Scientist: The target is the protein component of bacterial ribonuclease P: MLPRSHRLNKKQDIEKVFRFGRSVYVGNLGLRLAPNKLPVSRFTVVVSLKVSKKAVERNRLKRRLREILRQEIMPAVKNGIDGLILTQKPLLELSFDELKQQTITLFKKARLI

The starting design is this minibinder: SSEDKDKEVAEYARIFEKLIKEAEKEAKGNEESREELKFLKEFAEAIIYAFKELLEEEEEEEE

Computed backbone of the complex, before any changes:
């Protein structure tokens, strides 16, 4: 789970990223990002009902992505960025390592790593 | 308290619906904008759905 200071969870902050951000995508992962005015980067994982109607499956995907963010992304990512991570249905079929590699590729494509 | 959160979710949904309509007008005749619109629609639906959960996570951590 991400530390509290690295969580993007306020309505206004999320709206700002959606409204003014830019998007990058790899496979079935998307990242919408915008600058913030903080010394850290903040993220939230957004899982749609289209991925799964079952809350257990959506929460499992959220946990896996948050762990990947903590392990691989947060130590290397540029600071000062707010980001929304969008997921799509085929991600449920990926192994943890496959999901990890797609996530790393996404952040490299976004030029945040 | 639960009814207040439901009202906030409904207001949030209207904001994103308006933003999507504006994006649809801009995407008309631009291929790159149409791909962006596709992601914006997915984000909006997912954010609206998850908004109540995000508010509840925040409250639990404050306690």
């Amino acid at each position: 789970m991400l530390p509290r200071s690295h969580r993007l969870n306020k309505k206004q902050d999320i709206e700002k990223v959606f409204r003014f951000g830019r998007s990058v995508y790899v496979g079935n992962l998307g990242l919408r990002l915008a600058p913030n005015k903080l010394p850290v980067s903040r993220f939230t994982v957004v899982v749609s009902l289209k991925v799964s109607k079952k809350a257990v499956e959506r929460n499992r995907l959220k946990r896996r992505l948050r762990e990947i963010l903590r392990q691989e992304i947060m130590p290397a990512v540029k600071n000062g960025i707010d980001g929304l991570i969008l997921t799509q249905k085929p991600l449920l079929e990926l192994s943890f390592d496959e999901l990890k590699q797609q996530t790393i590729t996404l952040f490299k494509k976004a030029r945040l790593i | 308290s639960s009814e207040d959160k439901d009202k906030e979710v409904a207001e949030y949904a209207r904001i994103f619906e308006k933003l999507i309509k504006e994006a649809e007008k801009e995407a008309k005749g631009n291929e790159e904008s149409r791909e962006e619109l596709k992601f914006l629609k997915e984000f909006a639906e997912a954010i609206i759905y998850a908004f109540k959960e995000l508010l509840e996570e925040e409250e639990e951590e404050e306690e």

How does it sit?

Colleague: Its first helix rests against the target helix bearing Lys11, Glu15, Phe18 and Arg19. Its second crosses the target's strands near Arg32, Leu84 and Leu86, with glutamates pairing with basic target residues. All structures and changes in binding here are computed, and none is measured.

Scientist: The first trial is E36D. On the binder's second helix, Glu36 hydrogen-bonds to target Ser23 and forms a salt bridge with Arg32. What does shortening it do?

Colleague: Predicted affinity holds about steady, so the starting design remains the baseline. Asp36 makes no lasting target contact, which suggests those polar links contribute little.

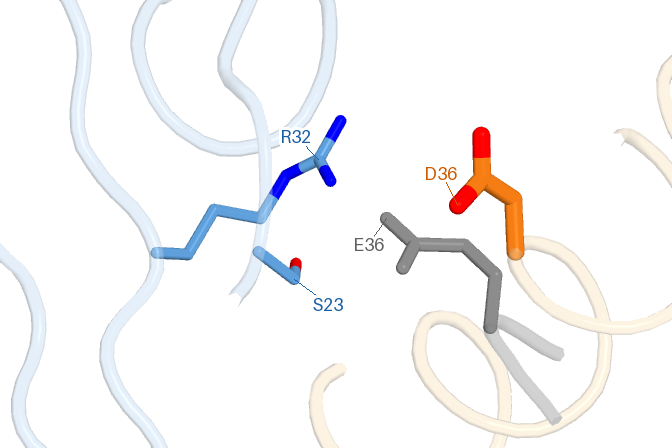
E36D near target Ser23 and Arg32, with the old side chain gray, the new one orange and target residues blue. Only one of the repeated predictions is pictured each time, with dashes for its possible hydrogen bonds; the description keeps to bonds found in a majority of the models.

Scientist: And L54Q, further along that helix, where leucine only grazes target Ile14 and Thr44?

Colleague: It is predicted to boost binding and becomes the baseline. Gln54 just brushes target Asn9, and binder Ala46 leaves target Ser48. A polar residue may suit this peripheral spot, but the contacts offer no clear explanation.

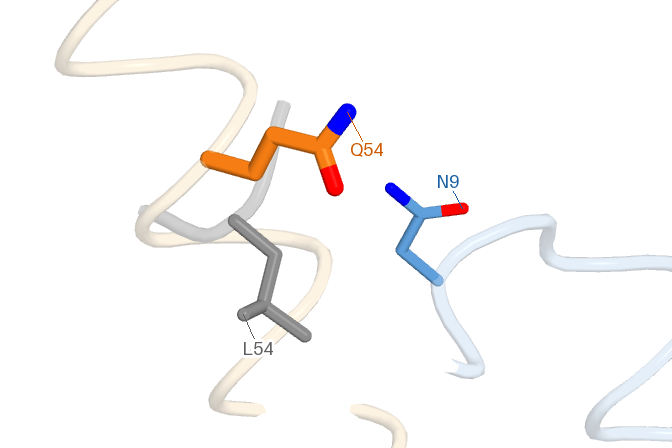
L54Q near target Asn9, with the old binder overlaid on the new pose.

Scientist: What about A44K? The binder's Ala44 sits against target Phe18.

Colleague: Predicted affinity falls, so alanine stays. Lys44 finds no stable partner, although binder Ala46 and Gln54 settle against target Ser48 and Asn9. A long, charged chain probably fits poorly beside the aromatic ring.

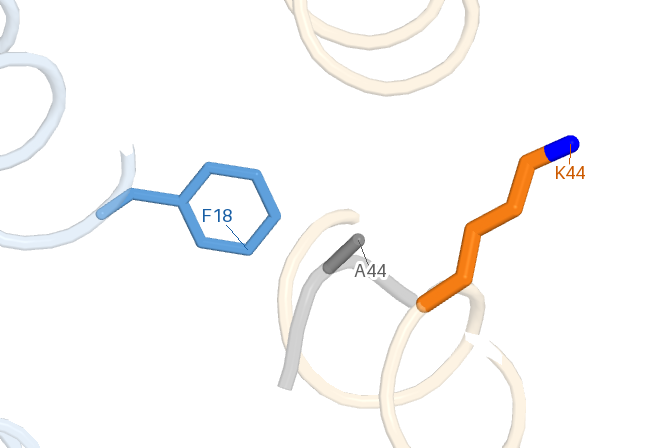
A44K beside target Phe18.

Scientist: Next door is F43M. Binder Phe43 lies among target Phe18, Gly30, Leu31, Arg32, Val46, Leu84 and Leu86.

Colleague: This is a better predicted binder and the new baseline. Met43 keeps Phe18, Arg32, Leu84 and Leu86, while binder Phe39 gains contact with Arg32. Flexible methionine may fit this largely hydrophobic patch more comfortably than a rigid ring, despite touching less of it.

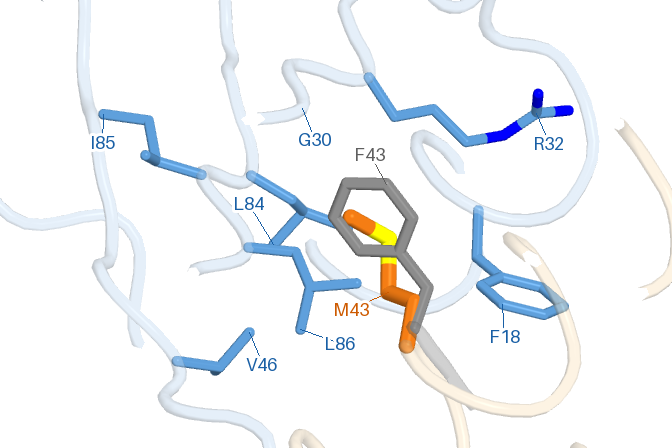
F43M among target Phe18, Arg32, Leu84 and Leu86.

Scientist: Suppose I20M comes with M43F. Ile20, on the binder's first helix, touches target Phe18, and Met43 occupies that patch.

Colleague: The pair scores below the baseline and is dropped. Met20 still meets Phe18 and Phe43 adds target Leu31, but binder Phe39 loses Arg32 and Leu86, and Glu36 loses a hydrogen bond to target Tyr25. That agrees with the preference for methionine at 43, though I20M may contribute.

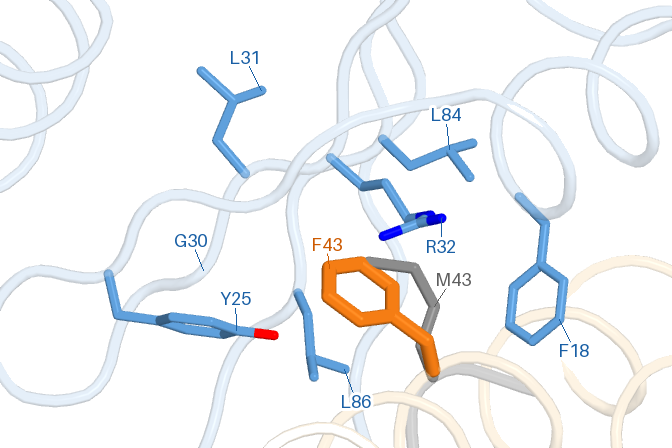
M43F among target Phe18, Leu31, Arg32, Leu84 and Leu86.

Scientist: How does F51R fare? Phe51, on the binder's second helix, leans on target Lys11.

Colleague: Predicted binding is essentially unchanged, and the baseline stands. Arg51 has no persistent contact, but binder Ile15 picks up Lys11 and Phe16 picks up target Ile14 and Glu15, perhaps compensating.

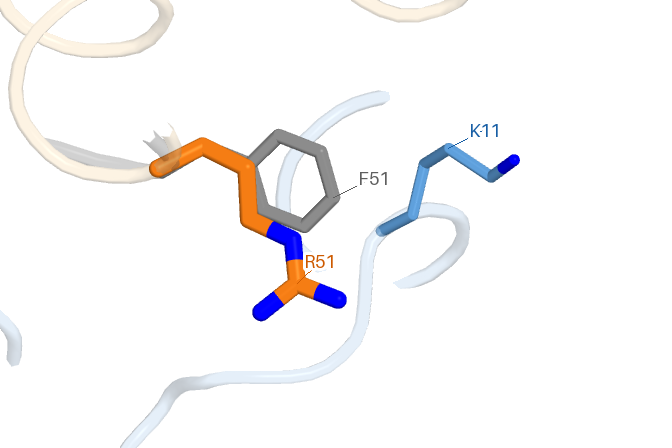
F51R near target Lys11.

Scientist: And F51G, removing the side chain that meets Lys11 altogether?

Colleague: Predicted affinity falls sharply, so Phe51 stays. Gly51 loses Lys11, and binder Glu36 and Phe39 lose target Tyr25 and Arg32, respectively. Since arginine also gives up Lys11 without this penalty, glycine's tendency to destabilize helices is a likelier cause.

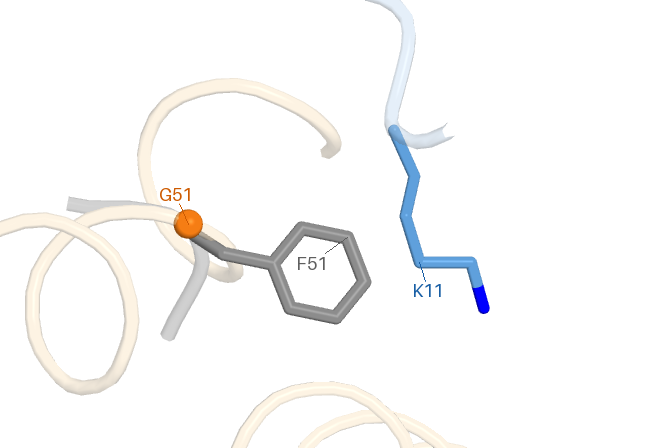
F51G near target Lys11.

Scientist: Take E22R with F51L. Glu22, on the binder's first helix, skims target Arg19, while Phe51 has its Lys11 contact.

Colleague: Together they are predicted to diminish binding, and neither is kept. Leu51 still touches Lys11, but Arg22 puts a positive charge near Arg19. Repulsion is plausible, though the substitutions are not separated.

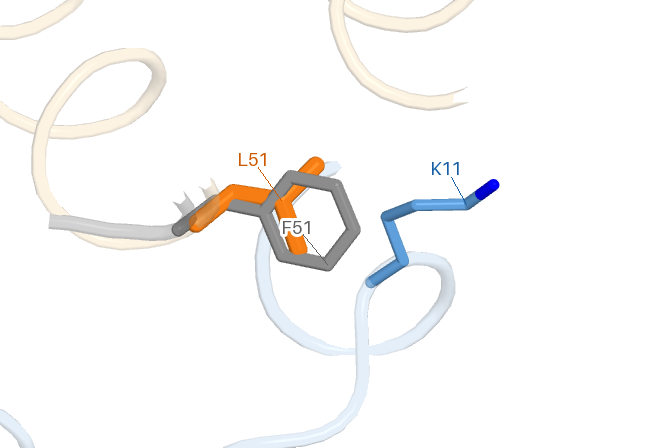
F51L near target Lys11.

Scientist: What of E42R? Glu42, on the binder's second helix, hydrogen-bonds to target Ser48 and Gln88 and lies against Leu86.

Colleague: It scores level with the baseline, which is retained. Arg42 still bonds to Gln88 but approaches the like charge of target Lys50. Charge at this position seems to matter little.

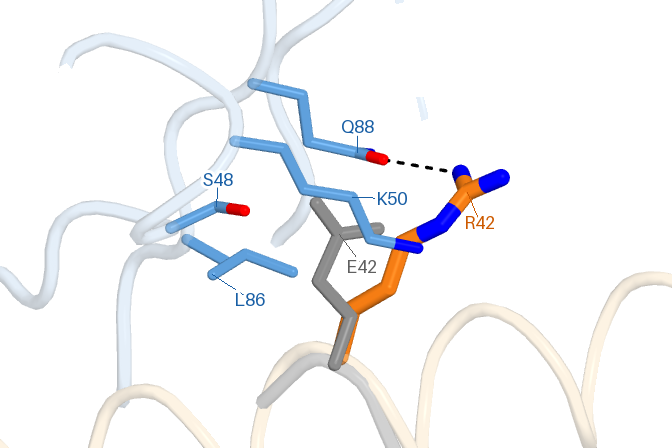
E42R near target Ser48, Lys50, Leu86 and Gln88.

Scientist: Now F39I with M43V. Binder Phe39 covers target Ser23, Tyr25, Gly30, Arg32 and Leu86, beside Met43's patch.

Colleague: That is a much poorer predicted binder, and it is discarded. Ile39 reaches only Tyr25, Val43 only Phe18 and Leu86, and binder Glu36 loses Tyr25 and Arg32. These smaller, branched side chains probably leave the strands poorly covered, though their individual shares are unknown.

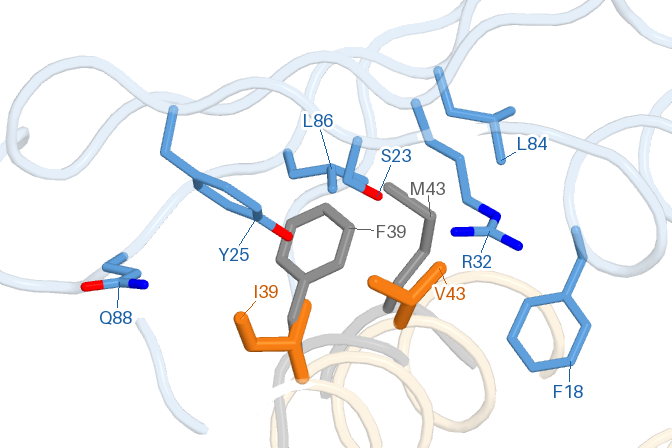
F39I and M43V near target Phe18, Tyr25, Arg32 and Leu86.

Scientist: What happens with I47F, where the binder's second helix meets target Ile14?

Colleague: Predicted affinity drops steeply, so Ile47 remains. Phe47 still touches Ile14, but binder Leu19 and Ile20 lose target Phe18, and Ala46 trades Val46 for Ser48. The ring may wedge the surfaces apart, and a new salt bridge from binder Glu11 to target Lys11 does not make up for it.

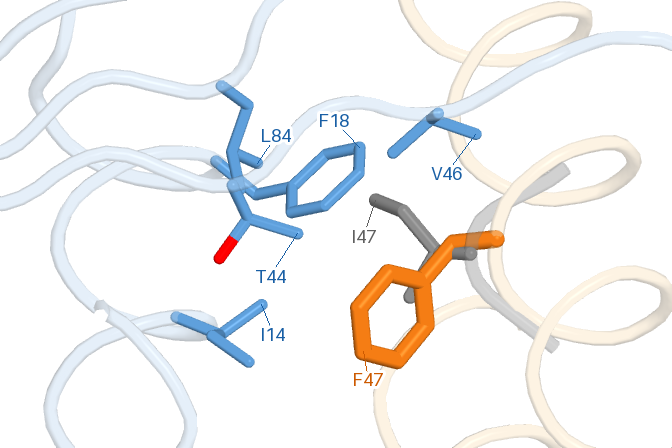
I47F among target Ile14, Phe18 and Val46.

Scientist: Consider E53D. Glu53, on the binder's second helix, forms salt bridges with target Arg58 and Lys62.

Colleague: There is little predicted change, and the baseline carries on. The shorter Asp53 holds neither partner. Salt bridges exposed to water often yield little net energy, which may apply here.

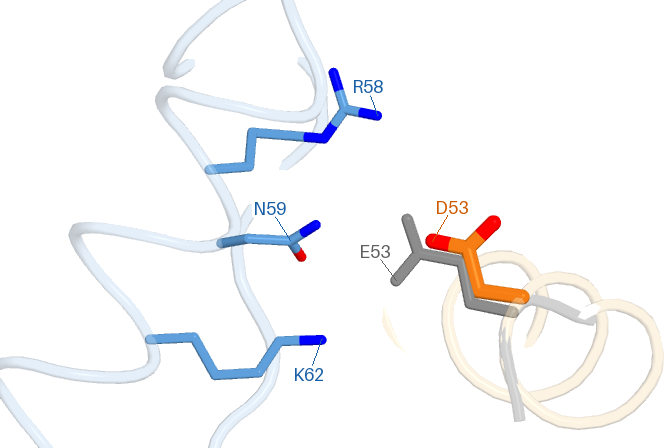
E53D near target Arg58 and Lys62.

Scientist: And E36R with E42F? Binder Glu36 engages target Ser23, Tyr25 and Arg32, while Glu42 engages Ser48, Leu86 and Gln88.

Colleague: The combination scores far below the baseline and is set aside. No reliable pose emerges, so the new contacts are unknown. Arg36 might repel Arg32, or Phe42 might crowd its neighbours, but both ideas are conjecture.

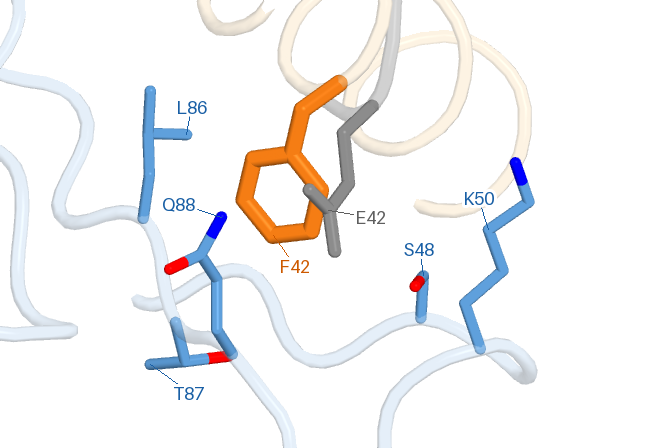
E42F near target Ser48, Lys50, Leu86 and Gln88.

Scientist: What about E42P alone, replacing the glutamate that bonds to Ser48 and Gln88?

Colleague: Predicted affinity hardly moves, leaving the baseline in place. Pro42 makes only glancing contact with target Leu86 and Gln88, so those hydrogen bonds look dispensable. Proline usually disrupts helices, and the contacts do not explain its tolerance here.

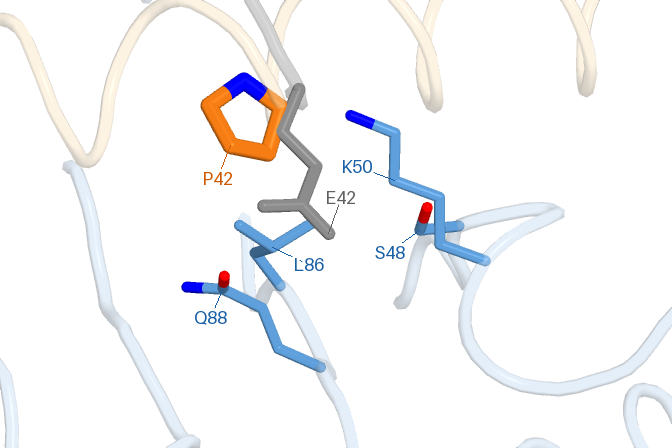
E42P near target Leu86 and Gln88.

Scientist: Then Y12D with L40E. Tyr12, on the binder's first helix, touches target Lys11, and Leu40, on the second, touches Phe18 and Arg32.

Colleague: They make a poorer predicted binder and are not adopted. Asp12 forms a salt bridge with Lys11 and Glu40 with Arg32, yet binder Phe39 loses Tyr25 and Arg32. Placing a charge against Phe18 may cost more than pairing repays, although either substitution could be responsible.

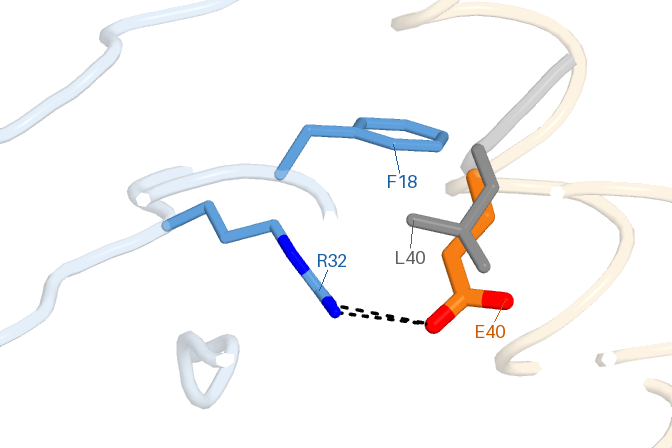
L40E beside target Phe18 and Arg32.

Scientist: How about F16L? Phe16, on the binder's first helix, also meets target Phe18.

Colleague: It is predicted to diminish binding greatly, so phenylalanine is retained. Leu16 still touches Phe18, so lost partners do not explain this. The larger ring may provide aromatic packing or support the binder's own core.

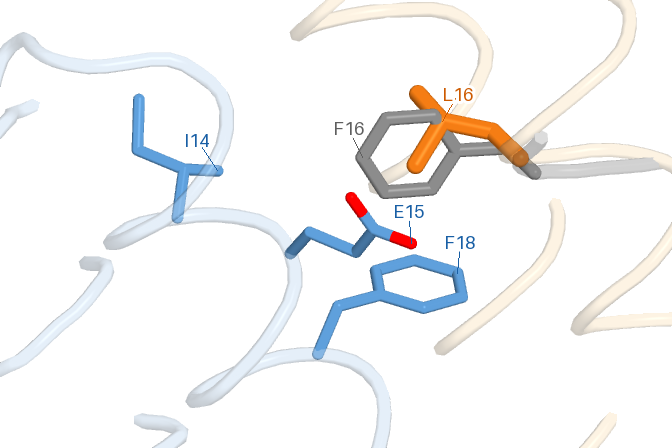
F16L near target Ile14, Glu15 and Phe18.

Scientist: And E42V, at the binder position facing target Ser48, Leu86 and Gln88?

Colleague: Predicted binding is comparable, so Glu42 stays. Val42 touches only Leu86. As with arginine and proline, this suggests a permissive position.

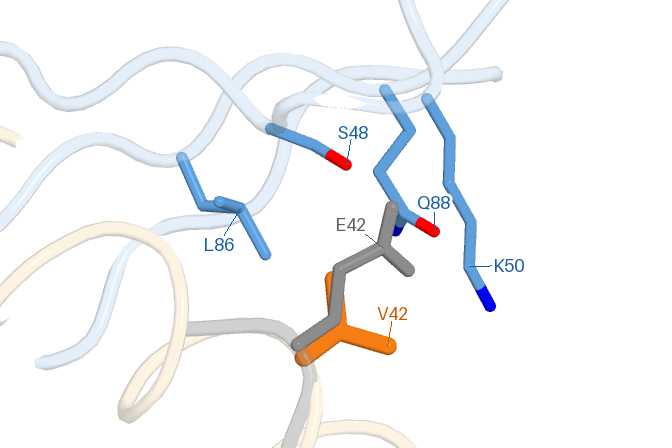
E42V near target Ser48, Leu86 and Gln88.

Scientist: What do M43I and Y49D do together? Met43 contacts target Phe18, Arg32, Leu84 and Leu86. Tyr49, on the same binder helix, touches target Leu49 and hydrogen-bonds to Arg58.

Colleague: Predicted affinity falls, and the baseline is unchanged. Ile43 misses Leu84, as valine did, and binder Phe39 loses Arg32. Asp49 gives up Arg58 but bonds to the backbone of Leu49. Methionine's reach may matter, though Y49D could share the cost.

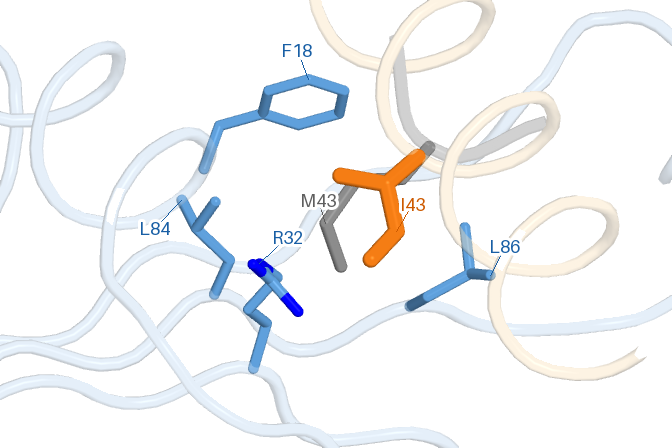
M43I among target Phe18, Arg32, Leu84 and Leu86.

Scientist: And L19F with Y49Q? Leu19, on the binder's first helix, lies against target Phe18 and Arg19, while Tyr49 meets Leu49 and Arg58.

Colleague: This pair scores above the baseline and replaces it. Phe19 keeps its partners and adds target Glu15, which binder Tyr12 now touches too. Gln49 retains Leu49 without the Arg58 bond. Broader coverage of the target helix may explain the gain, but neither substitution is isolated.

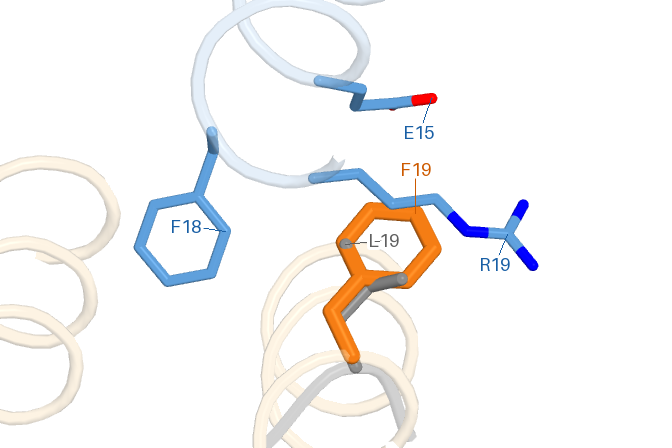
L19F against target Glu15, Phe18 and Arg19.

Scientist: Which design comes out best overall?

Colleague: The one carrying L19F, F43M, Y49Q and L54Q. It is a far better predicted binder than the start, with a confidently modelled interface. Its sequence is: SSEDKDKEVAEYARIFEKFIKEAEKEAKGNEESREELKFLKEMAEAIIQAFKEQLEEEEEEEE

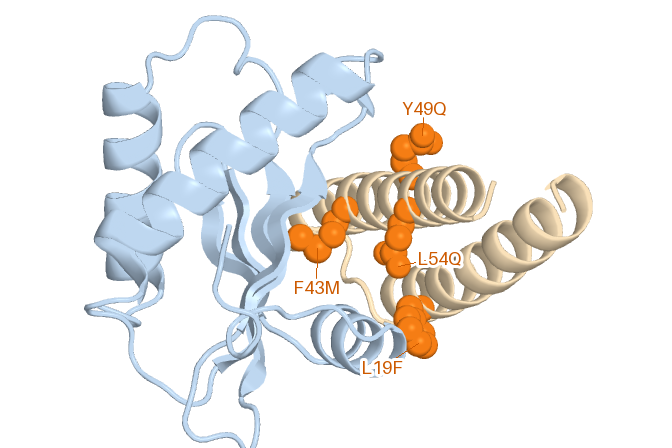
The final complex, with the target pale blue, the binder pale orange and side chains that differ from the start as orange spheres.

Scientist: So what does this target want from a binder?

Colleague: The predictions favor hydrophobic coverage of target Phe18 and the neighbouring strands. On the binder, that means aromatic Phe16, small Ala44, flexible Met43, and Ile47 against target Ile14. Phe19, Phe39 and Leu40 also appear suitable, though that evidence comes from paired substitutions. Glutamine is favored at peripheral position 54 and accommodated at 49.

The polar links from 36, 42 and 53 look individually expendable. The predictions argue against lysine at 44, a ring at 47, leucine at 16 and glycine at 51. More tentatively, they discourage short, branched residues at 39 and 43, an acid at 40, and positive charges facing target Arg19 or Arg32.